# Shaping a nanobody interface with a FeoA-like domain

This site asks a binder to cover exposed aromatic and proline rings while also satisfying the charged and polar groups beside them, which are costly to take out of water. It spans strands, loops and helices of a ferrous iron transporter FeoA-like domain-containing protein from unclassified Elusimicrobiota.

Target sequence: MSLDQLKNGQSAVVFGYDPALAAERRERFEDIGLVVNTPIRRQSQAPLGDPVIFLVRGLRLCLRRKEARHIYVRPCD

Starting nanobody: DVQLQESGGGLVQAGGSLRLSCAASGSISSLEILGWWRQAPGKEREFVARISNLGLTNLADSVKGRFTISIDSAENTLALQMNRLKPEDTAVYYCFAVSRNSYWGQGTQVTVSS

Predicted complex (target, then binder):
Amino acid sequence: MSLDQLKNGQSAVVFGYDPALAAERRERFEDIGLVVNTPIRRQSQAPLGDPVIFLVRGLRLCLRRKEARHIYVRPCD
Amino acid sequence: DVQLQESGGGLVQAGGSLRLSCAASGSISSLEILGWWRQAPGKEREFVARISNLGLTNLADSVKGRFTISIDSAENTLALQMNRLKPEDTAVYYCFAVSRNSYWGQGTQVTVSS
Repeated sequence: MSLDQLKNGQSAVVFGYDPALAAERRERFEDIGLVVNTPIRRQSQAPLGDPVIFLVRGLRLCLRRKEARHIYVRPCD
Repeated sequence: DVQLQESGGGLVQAGGSLRLSCAASGSISSLEILGWWRQAPGKEREFVARISNLGLTNLADSVKGRFTISIDSAENTLALQMNRLKPEDTAVYYCFAVSRNSYWGQGTQVTVSS
């Protein structure tokens, strides 16, 4: 599944990215901690429903849905 | 190691329908994400639709309500049903799959005449 499809309170592990994603965009995701095998949990979203707020290693990470859809995850639960 | 082959492309009038198929060399159930990208002449590849092994779908805003993505387990194929086609849908459509690696098909031409 893609990260934007994770439900609030649900956890997953990052396993990849969109295959056509430009290298600089992939590096940006890696720089903010979204590397392969990273645990991630969807916490909430902004009042207008976007961006979405995730927990990654105890820190809040805000991603717009259009960015999150490029990140592939395996649900844990 | 996975080979993908698209079929079902062609010429169709605006408002018409086409169904694209993508056959995989191995079991399609071993693939975690499957989908379609398209590329019009002179443009970058554009995401169209994908489906996960959990049955969760994601479609581009430009095709929502008109395109449907599905897996046919009996045929071991990924399908894209394209309805209410517009000239703007004219492109080469590429099947893709993701597991440990990413795989692409060779593409099938879809041409929508006005």

Numbering is sequential along each chain and follows no antibody scheme. All structures, and all gains, losses and neutral effects, are computational estimates rather than measurements.

The starting design is the first running best. Its CDR1 lies on the target's Phe15, Tyr72 and Arg74, while CDR2 reaches the target's N-terminal residues, Asp18, Arg69 and Pro75. CDR3 and the framework residues Trp37 and Trp104 cover the loop around the target's Pro19.

## 1. Serine 52 to phenylalanine and serine 102 to valine

With serine 52 changed to phenylalanine and serine 102 to valine, predicted binding is weaker. The serines only graze the target, at Met1 and Pro19 respectively. Larger nonpolar groups may fit poorly there, but the variant has no reliable pose, and the two effects cannot be separated here.

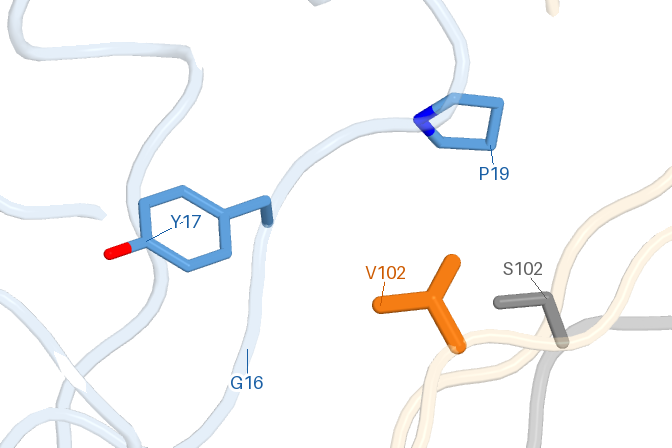
Serine 102 to valine, with the old side chain gray, the new one orange, and the target's Gly16, Tyr17 and Pro19 blue. Here and below, any dashes link polar atoms that lie close in one sampled model; the description keeps to bonds found in a majority of the models.

## 2. Serine 99 to aspartate

Changing serine 99 to aspartate leaves computed binding about the same. Either CDR3 residue merely brushes the target's Phe15, so the added charge finds no partner. The binder's Trp104 loses contact with the target's Ala20, and the substitution is not kept.

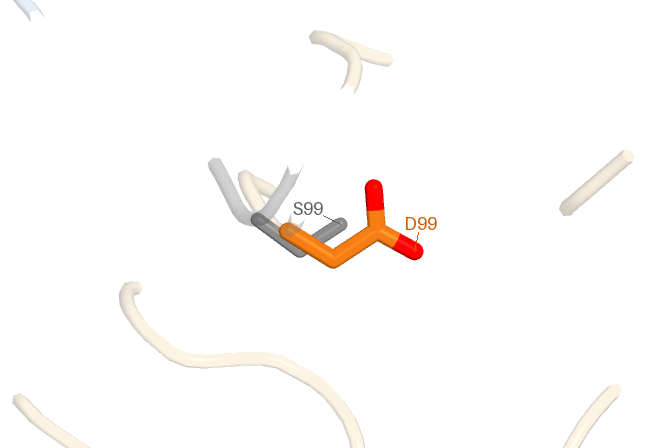
Serine 99 to aspartate, with no target residue near enough to draw.

## 3. Leucine 54 to phenylalanine

Leucine 54 to phenylalanine is expected to make little difference to affinity. The CDR2 leucine rests against the target's Pro75, whereas the ring finds no lasting contact. A new hydrogen bond from the binder's Asn58 to the target's Gln5 may offset that loss. Leucine stays.

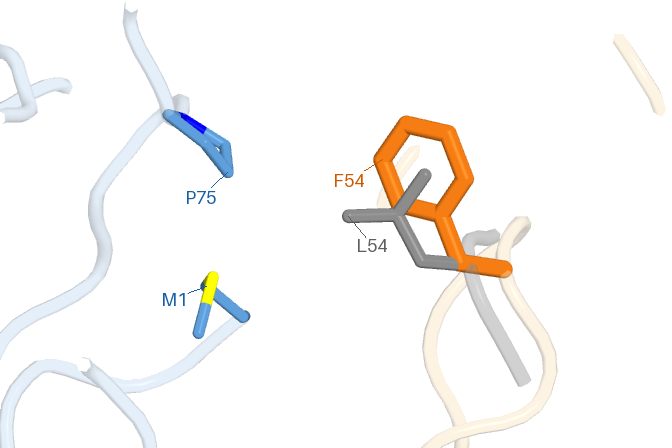
Leucine 54 to phenylalanine, beside the target's Met1 and Pro75.

## 4. Glutamate 32 to leucine

Computed binding goes down on changing glutamate 32 to leucine. In CDR1, the glutamate lies against the target's Phe15 and forms a salt bridge with its Arg74. The variant cannot be placed with confidence, plausibly because leucine offers packing but no charge to pair with arginine.

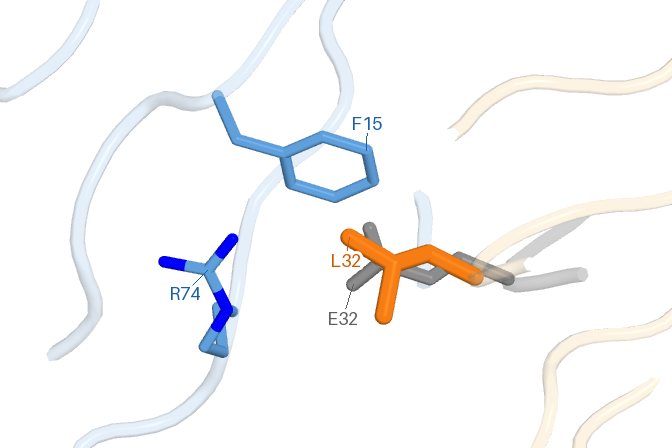
Glutamate 32 to leucine, with the target's Phe15 and Arg74.

## 5. Serine 102 to valine

On its own, serine 102 to valine is expected to reduce affinity, so it is unfavorable even without Phe52 in the binder. The serine's marginal contact with the target's Pro19 does not explain this, and the variant yields no dependable pose.

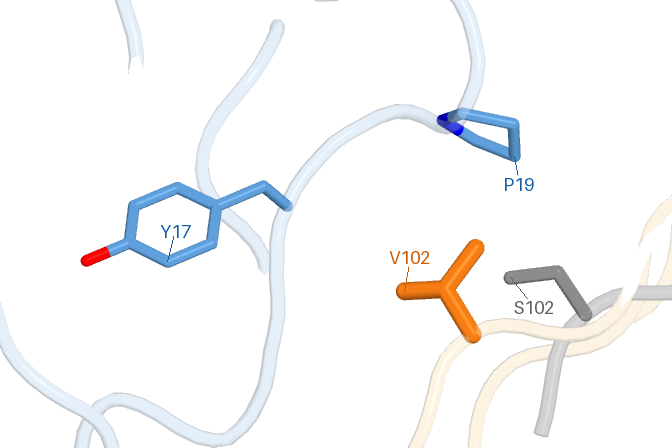
Serine 102 to valine, near the target's Tyr17 and Pro19.

## 6. Arginine 50 to leucine

Arginine 50 to leucine makes predicted binding weaker. This CDR2 arginine forms a salt bridge with the target's Asp18, hydrogen-bonds to its Ser2 and the backbone of its Arg69, and lies against Arg69 and Tyr72. Leucine can supply none of those polar bonds, which probably explains why no clear binding mode emerges.

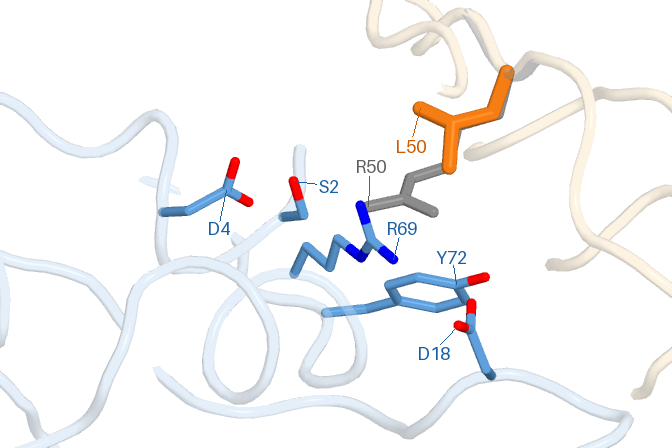
Arginine 50 to leucine, overlaid on the earlier design's pose, with the target's Ser2, Asp4, Asp18, Arg69 and Tyr72.

## 7. Glutamate 32 to arginine and leucine 56 to isoleucine

Combining glutamate 32 to arginine with leucine 56 to isoleucine sends computed binding down and leaves the pose uncertain. The first substitution would put a like charge where the target's Arg74 had a salt-bridge partner. The second reshapes a side chain that covers the target's Met1 and Gln5. Either could be responsible.

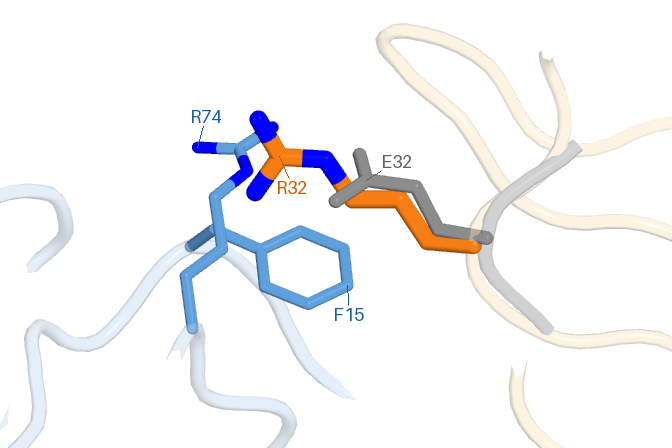
Glutamate 32 to arginine, overlaid on the earlier design's pose, with the target's Phe15 and Arg74.

## 8. Valine 98 to methionine

Predicted binding is stronger after changing valine 98 to methionine. The CDR3 valine touches the target's Pro19 and Tyr72; methionine keeps Tyr72 and trades Pro19 for Phe15. Its longer, flexible chain seems well suited to spanning the two aromatic rings. Elsewhere, the binder's Trp37 picks up the target's Pro19, and Trp104 lets go of the target's Ala20. This variant becomes the running best.

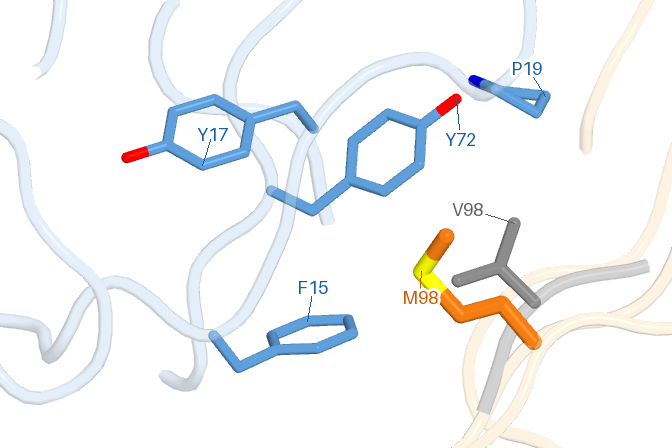
Valine 98 to methionine, among the target's Phe15, Tyr17, Pro19 and Tyr72.

## 9. Arginine 50 to lysine

Arginine 50 to lysine is expected to enhance affinity. In the running best, the arginine still meets the target's Ser2, Tyr72 and Arg69 backbone, but lacks its earlier salt bridge to Asp18. Lysine keeps those contacts and restores the bridge, perhaps because its compact charged tip fits more easily. The binder's Asn58 also gains a hydrogen bond to the target's Ser2. Lys50 is carried forward with Met98.

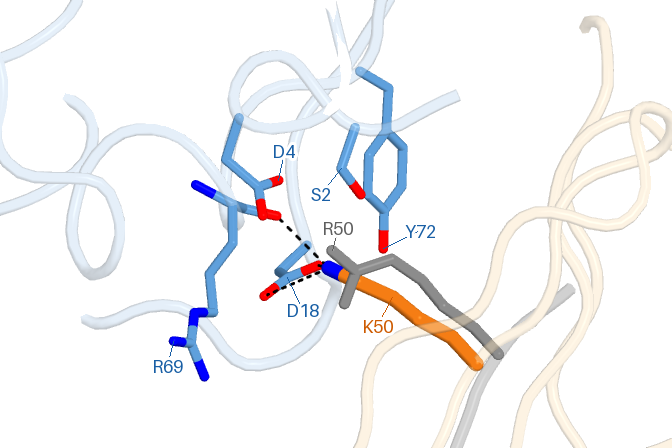
Arginine 50 to lysine, with the target's Ser2, Asp4, Asp18, Arg69 and Tyr72.

## 10. Phenylalanine 96 to valine

Phenylalanine 96 to valine drives computed binding sharply down. The CDR3 ring sits against the target's Pro19, and aromatic faces generally pair well with proline. Valine is probably too short to do the same, though there is no trustworthy pose to check.

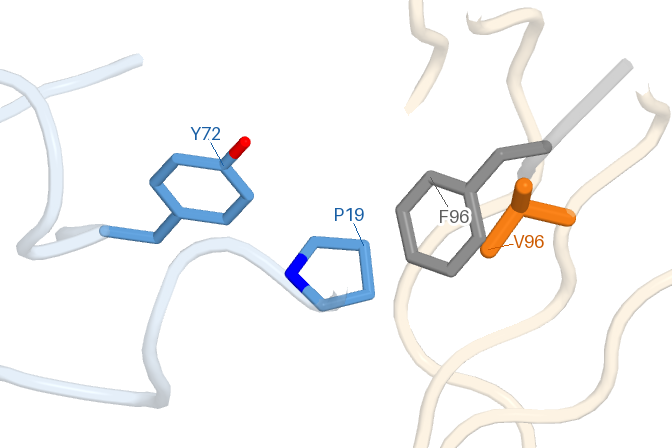
Phenylalanine 96 to valine, near the target's Pro19 and Tyr72.

## 11. Glutamate 32 to proline and leucine 54 to isoleucine

When glutamate 32 goes to proline and leucine 54 to isoleucine, predicted binding is far weaker, with no settled pose. Proline cannot keep the salt bridge to the target's Arg74 and may distort CDR1 beside the target's Phe15. Isoleucine could disturb packing on the target's Pro75. Neither substitution can be blamed alone.

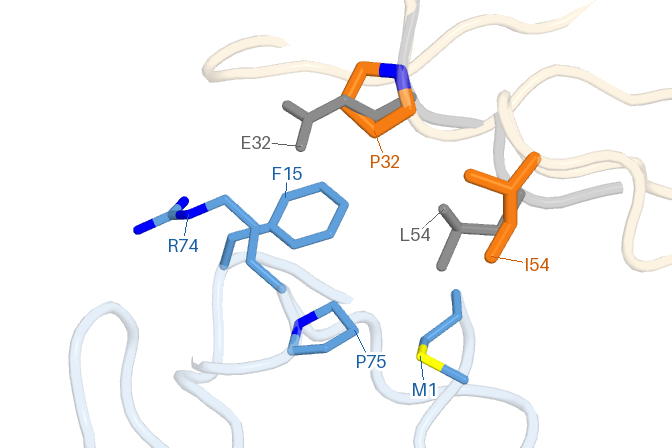
Glutamate 32 to proline and leucine 54 to isoleucine, with the target's Met1, Phe15, Arg74 and Pro75.

## 12. Glycine 55 to arginine and asparagine 58 to histidine

Glycine 55 to arginine together with asparagine 58 to histidine makes computed binding go up. Position 55 has no stable target contact before or after. Asn58 hydrogen-bonds to the target's Ser2 and Asp4, whereas histidine bonds to Asp4 and Gln5 and also rests against Gln5 and Arg69. The binder's Lys50 loses its bond to the target's Ser2.

A ring that both packs and hydrogen-bonds plausibly suits this polar patch, but a contribution from Arg55 cannot be excluded. Both substitutions join the running best.

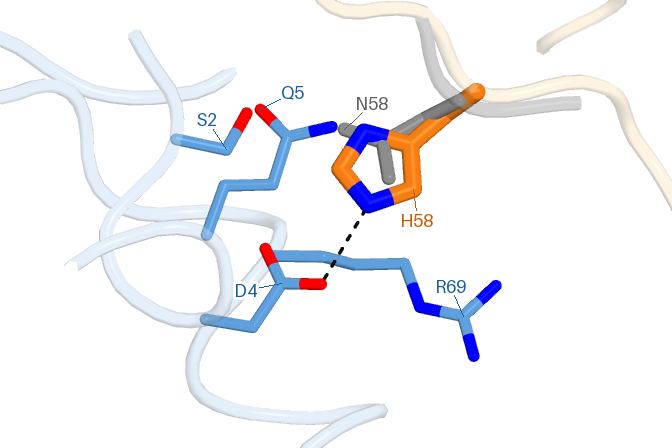
Asparagine 58 to histidine, with the target's Ser2, Asp4, Gln5 and Arg69.

## 13. Isoleucine 33 to methionine

Isoleucine 33 to methionine is expected to reduce affinity greatly. The CDR1 isoleucine nestles among the target's Met1, Phe15 and Tyr72, while the variant finds no convincing placement. Since methionine is also nonpolar, the compact, branched shape appears to matter.

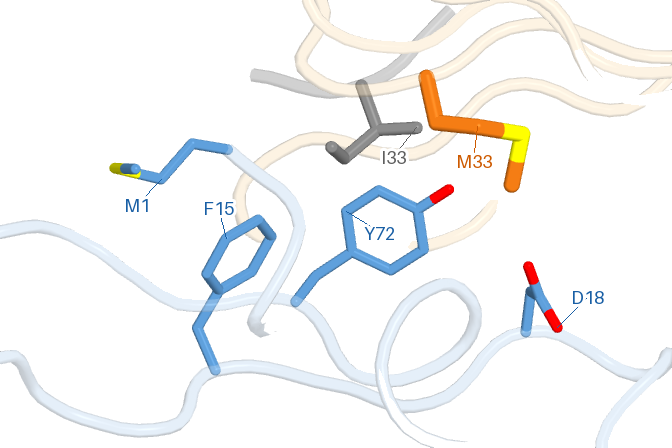
Isoleucine 33 to methionine, with the target's Met1, Phe15, Asp18 and Tyr72.

## 14. Methionine 98 to lysine

Changing methionine 98 to lysine leaves predicted binding much weaker. Lysine has a similar reach, but would bring a charge to where methionine lies on the target's Phe15 and Tyr72. The cost of burying that charge is a likely cause, although the variant's pose is unresolved.

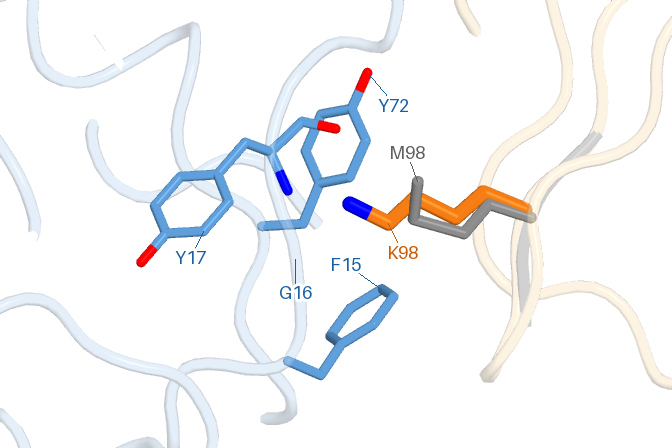
Methionine 98 to lysine, overlaid on the earlier design's pose, with the target's Phe15, Gly16, Tyr17 and Tyr72.

## 15. Isoleucine 33 to threonine

With isoleucine 33 changed to threonine, computed binding goes down steeply, and no reliable pose remains. Threonine keeps the branching but offers less nonpolar surface to the target's Met1, Phe15 and Tyr72. Taken with the methionine variant, this suggests that the position needs both shape and hydrophobic bulk.

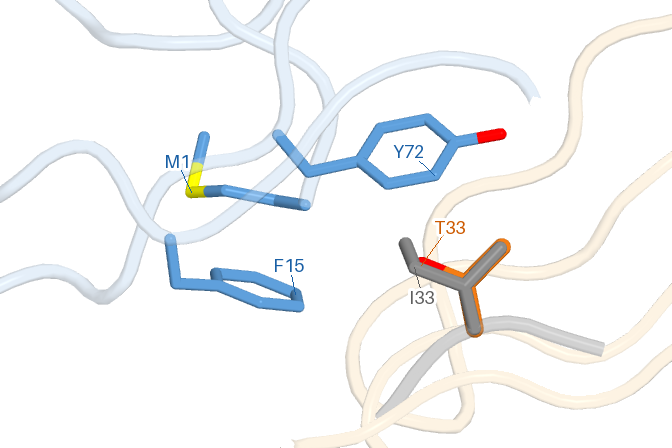
Isoleucine 33 to threonine, overlaid on the earlier design's pose, with the target's Met1, Phe15 and Tyr72.

## 16. Isoleucine 33 to methionine and lysine 50 to valine

Pairing isoleucine 33 to methionine with lysine 50 to valine gives far weaker predicted binding and an ill-defined complex. Valine cannot reproduce lysine's bonds to the target's Asp18 and Arg69 backbone. However, Met33 alone already causes a large predicted loss, so valine's share is unknown.

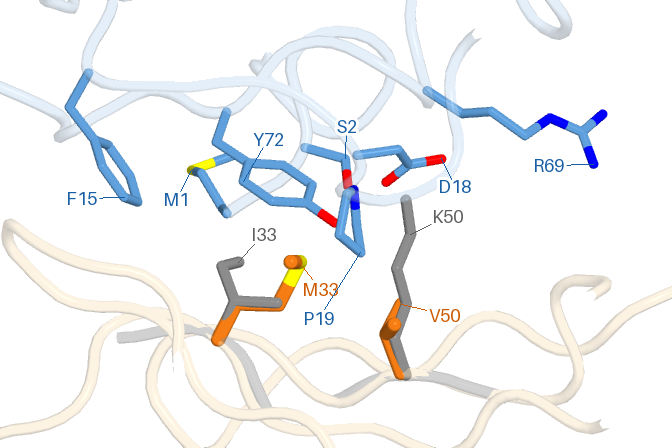
Isoleucine 33 to methionine and lysine 50 to valine, overlaid on the earlier design's pose, with target residues including Phe15, Asp18, Arg69 and Tyr72.

## 17. Serine 29 to aspartate

Serine 29 to aspartate leaves predicted binding essentially unchanged. Neither residue at this CDR1 position engages the target consistently, and the running best stands.

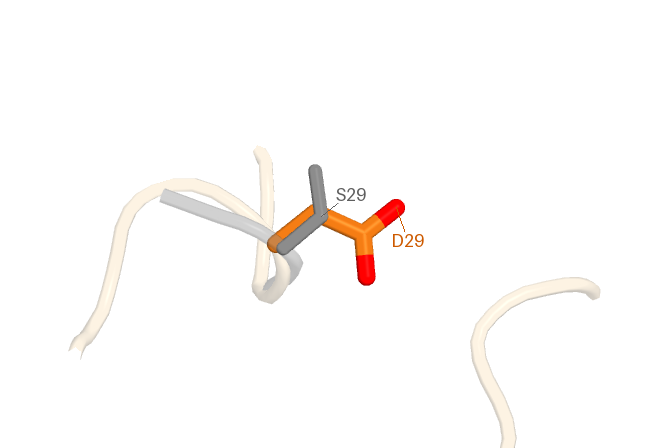
Serine 29 to aspartate, with no target residue close enough to show.

## The overall best and what the target wants

The overall best is variant 12, carrying valine 98 to methionine, arginine 50 to lysine, glycine 55 to arginine and asparagine 58 to histidine. Its predicted binding is far stronger than the starting design's, and its interface is modelled with moderate confidence.

Final nanobody: DVQLQESGGGLVQAGGSLRLSCAASGSISSLEILGWWRQAPGKEREFVAKISNLRLTHLADSVKGRFTISIDSAENTLALQMNRLKPEDTAVYYCFAMSRNSYWGQGTQVTVSS

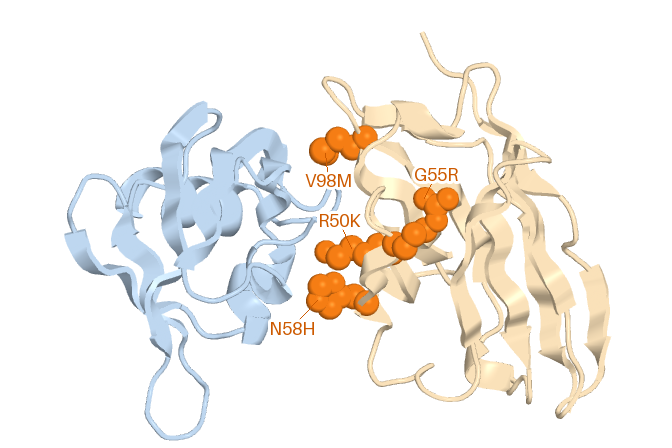
The whole final complex, with the target pale blue, the binder pale orange and the side chains that differ from the start as orange spheres.

The predictions favor closely fitted nonpolar cover for the target's rings: isoleucine at binder position 33 and methionine at 98 over Phe15 and Tyr72, and an aromatic ring at 96 on Pro19, supported by the framework tryptophans.

Around this core, they favor complementary polar groups. The binder's Glu32 pairs with the target's Arg74, and Lys50 with the target's Asp18 and Arg69 backbone. The binder's His58, tested only alongside Arg55, bonds to the target's Asp4 and Gln5.

They disfavor removing the charge at binder position 32 or 50, placing lysine at 98, reshaping Ile33, shrinking Phe96 or putting valine at 102. Aspartate at the peripheral positions 29 and 99 brings no computed benefit.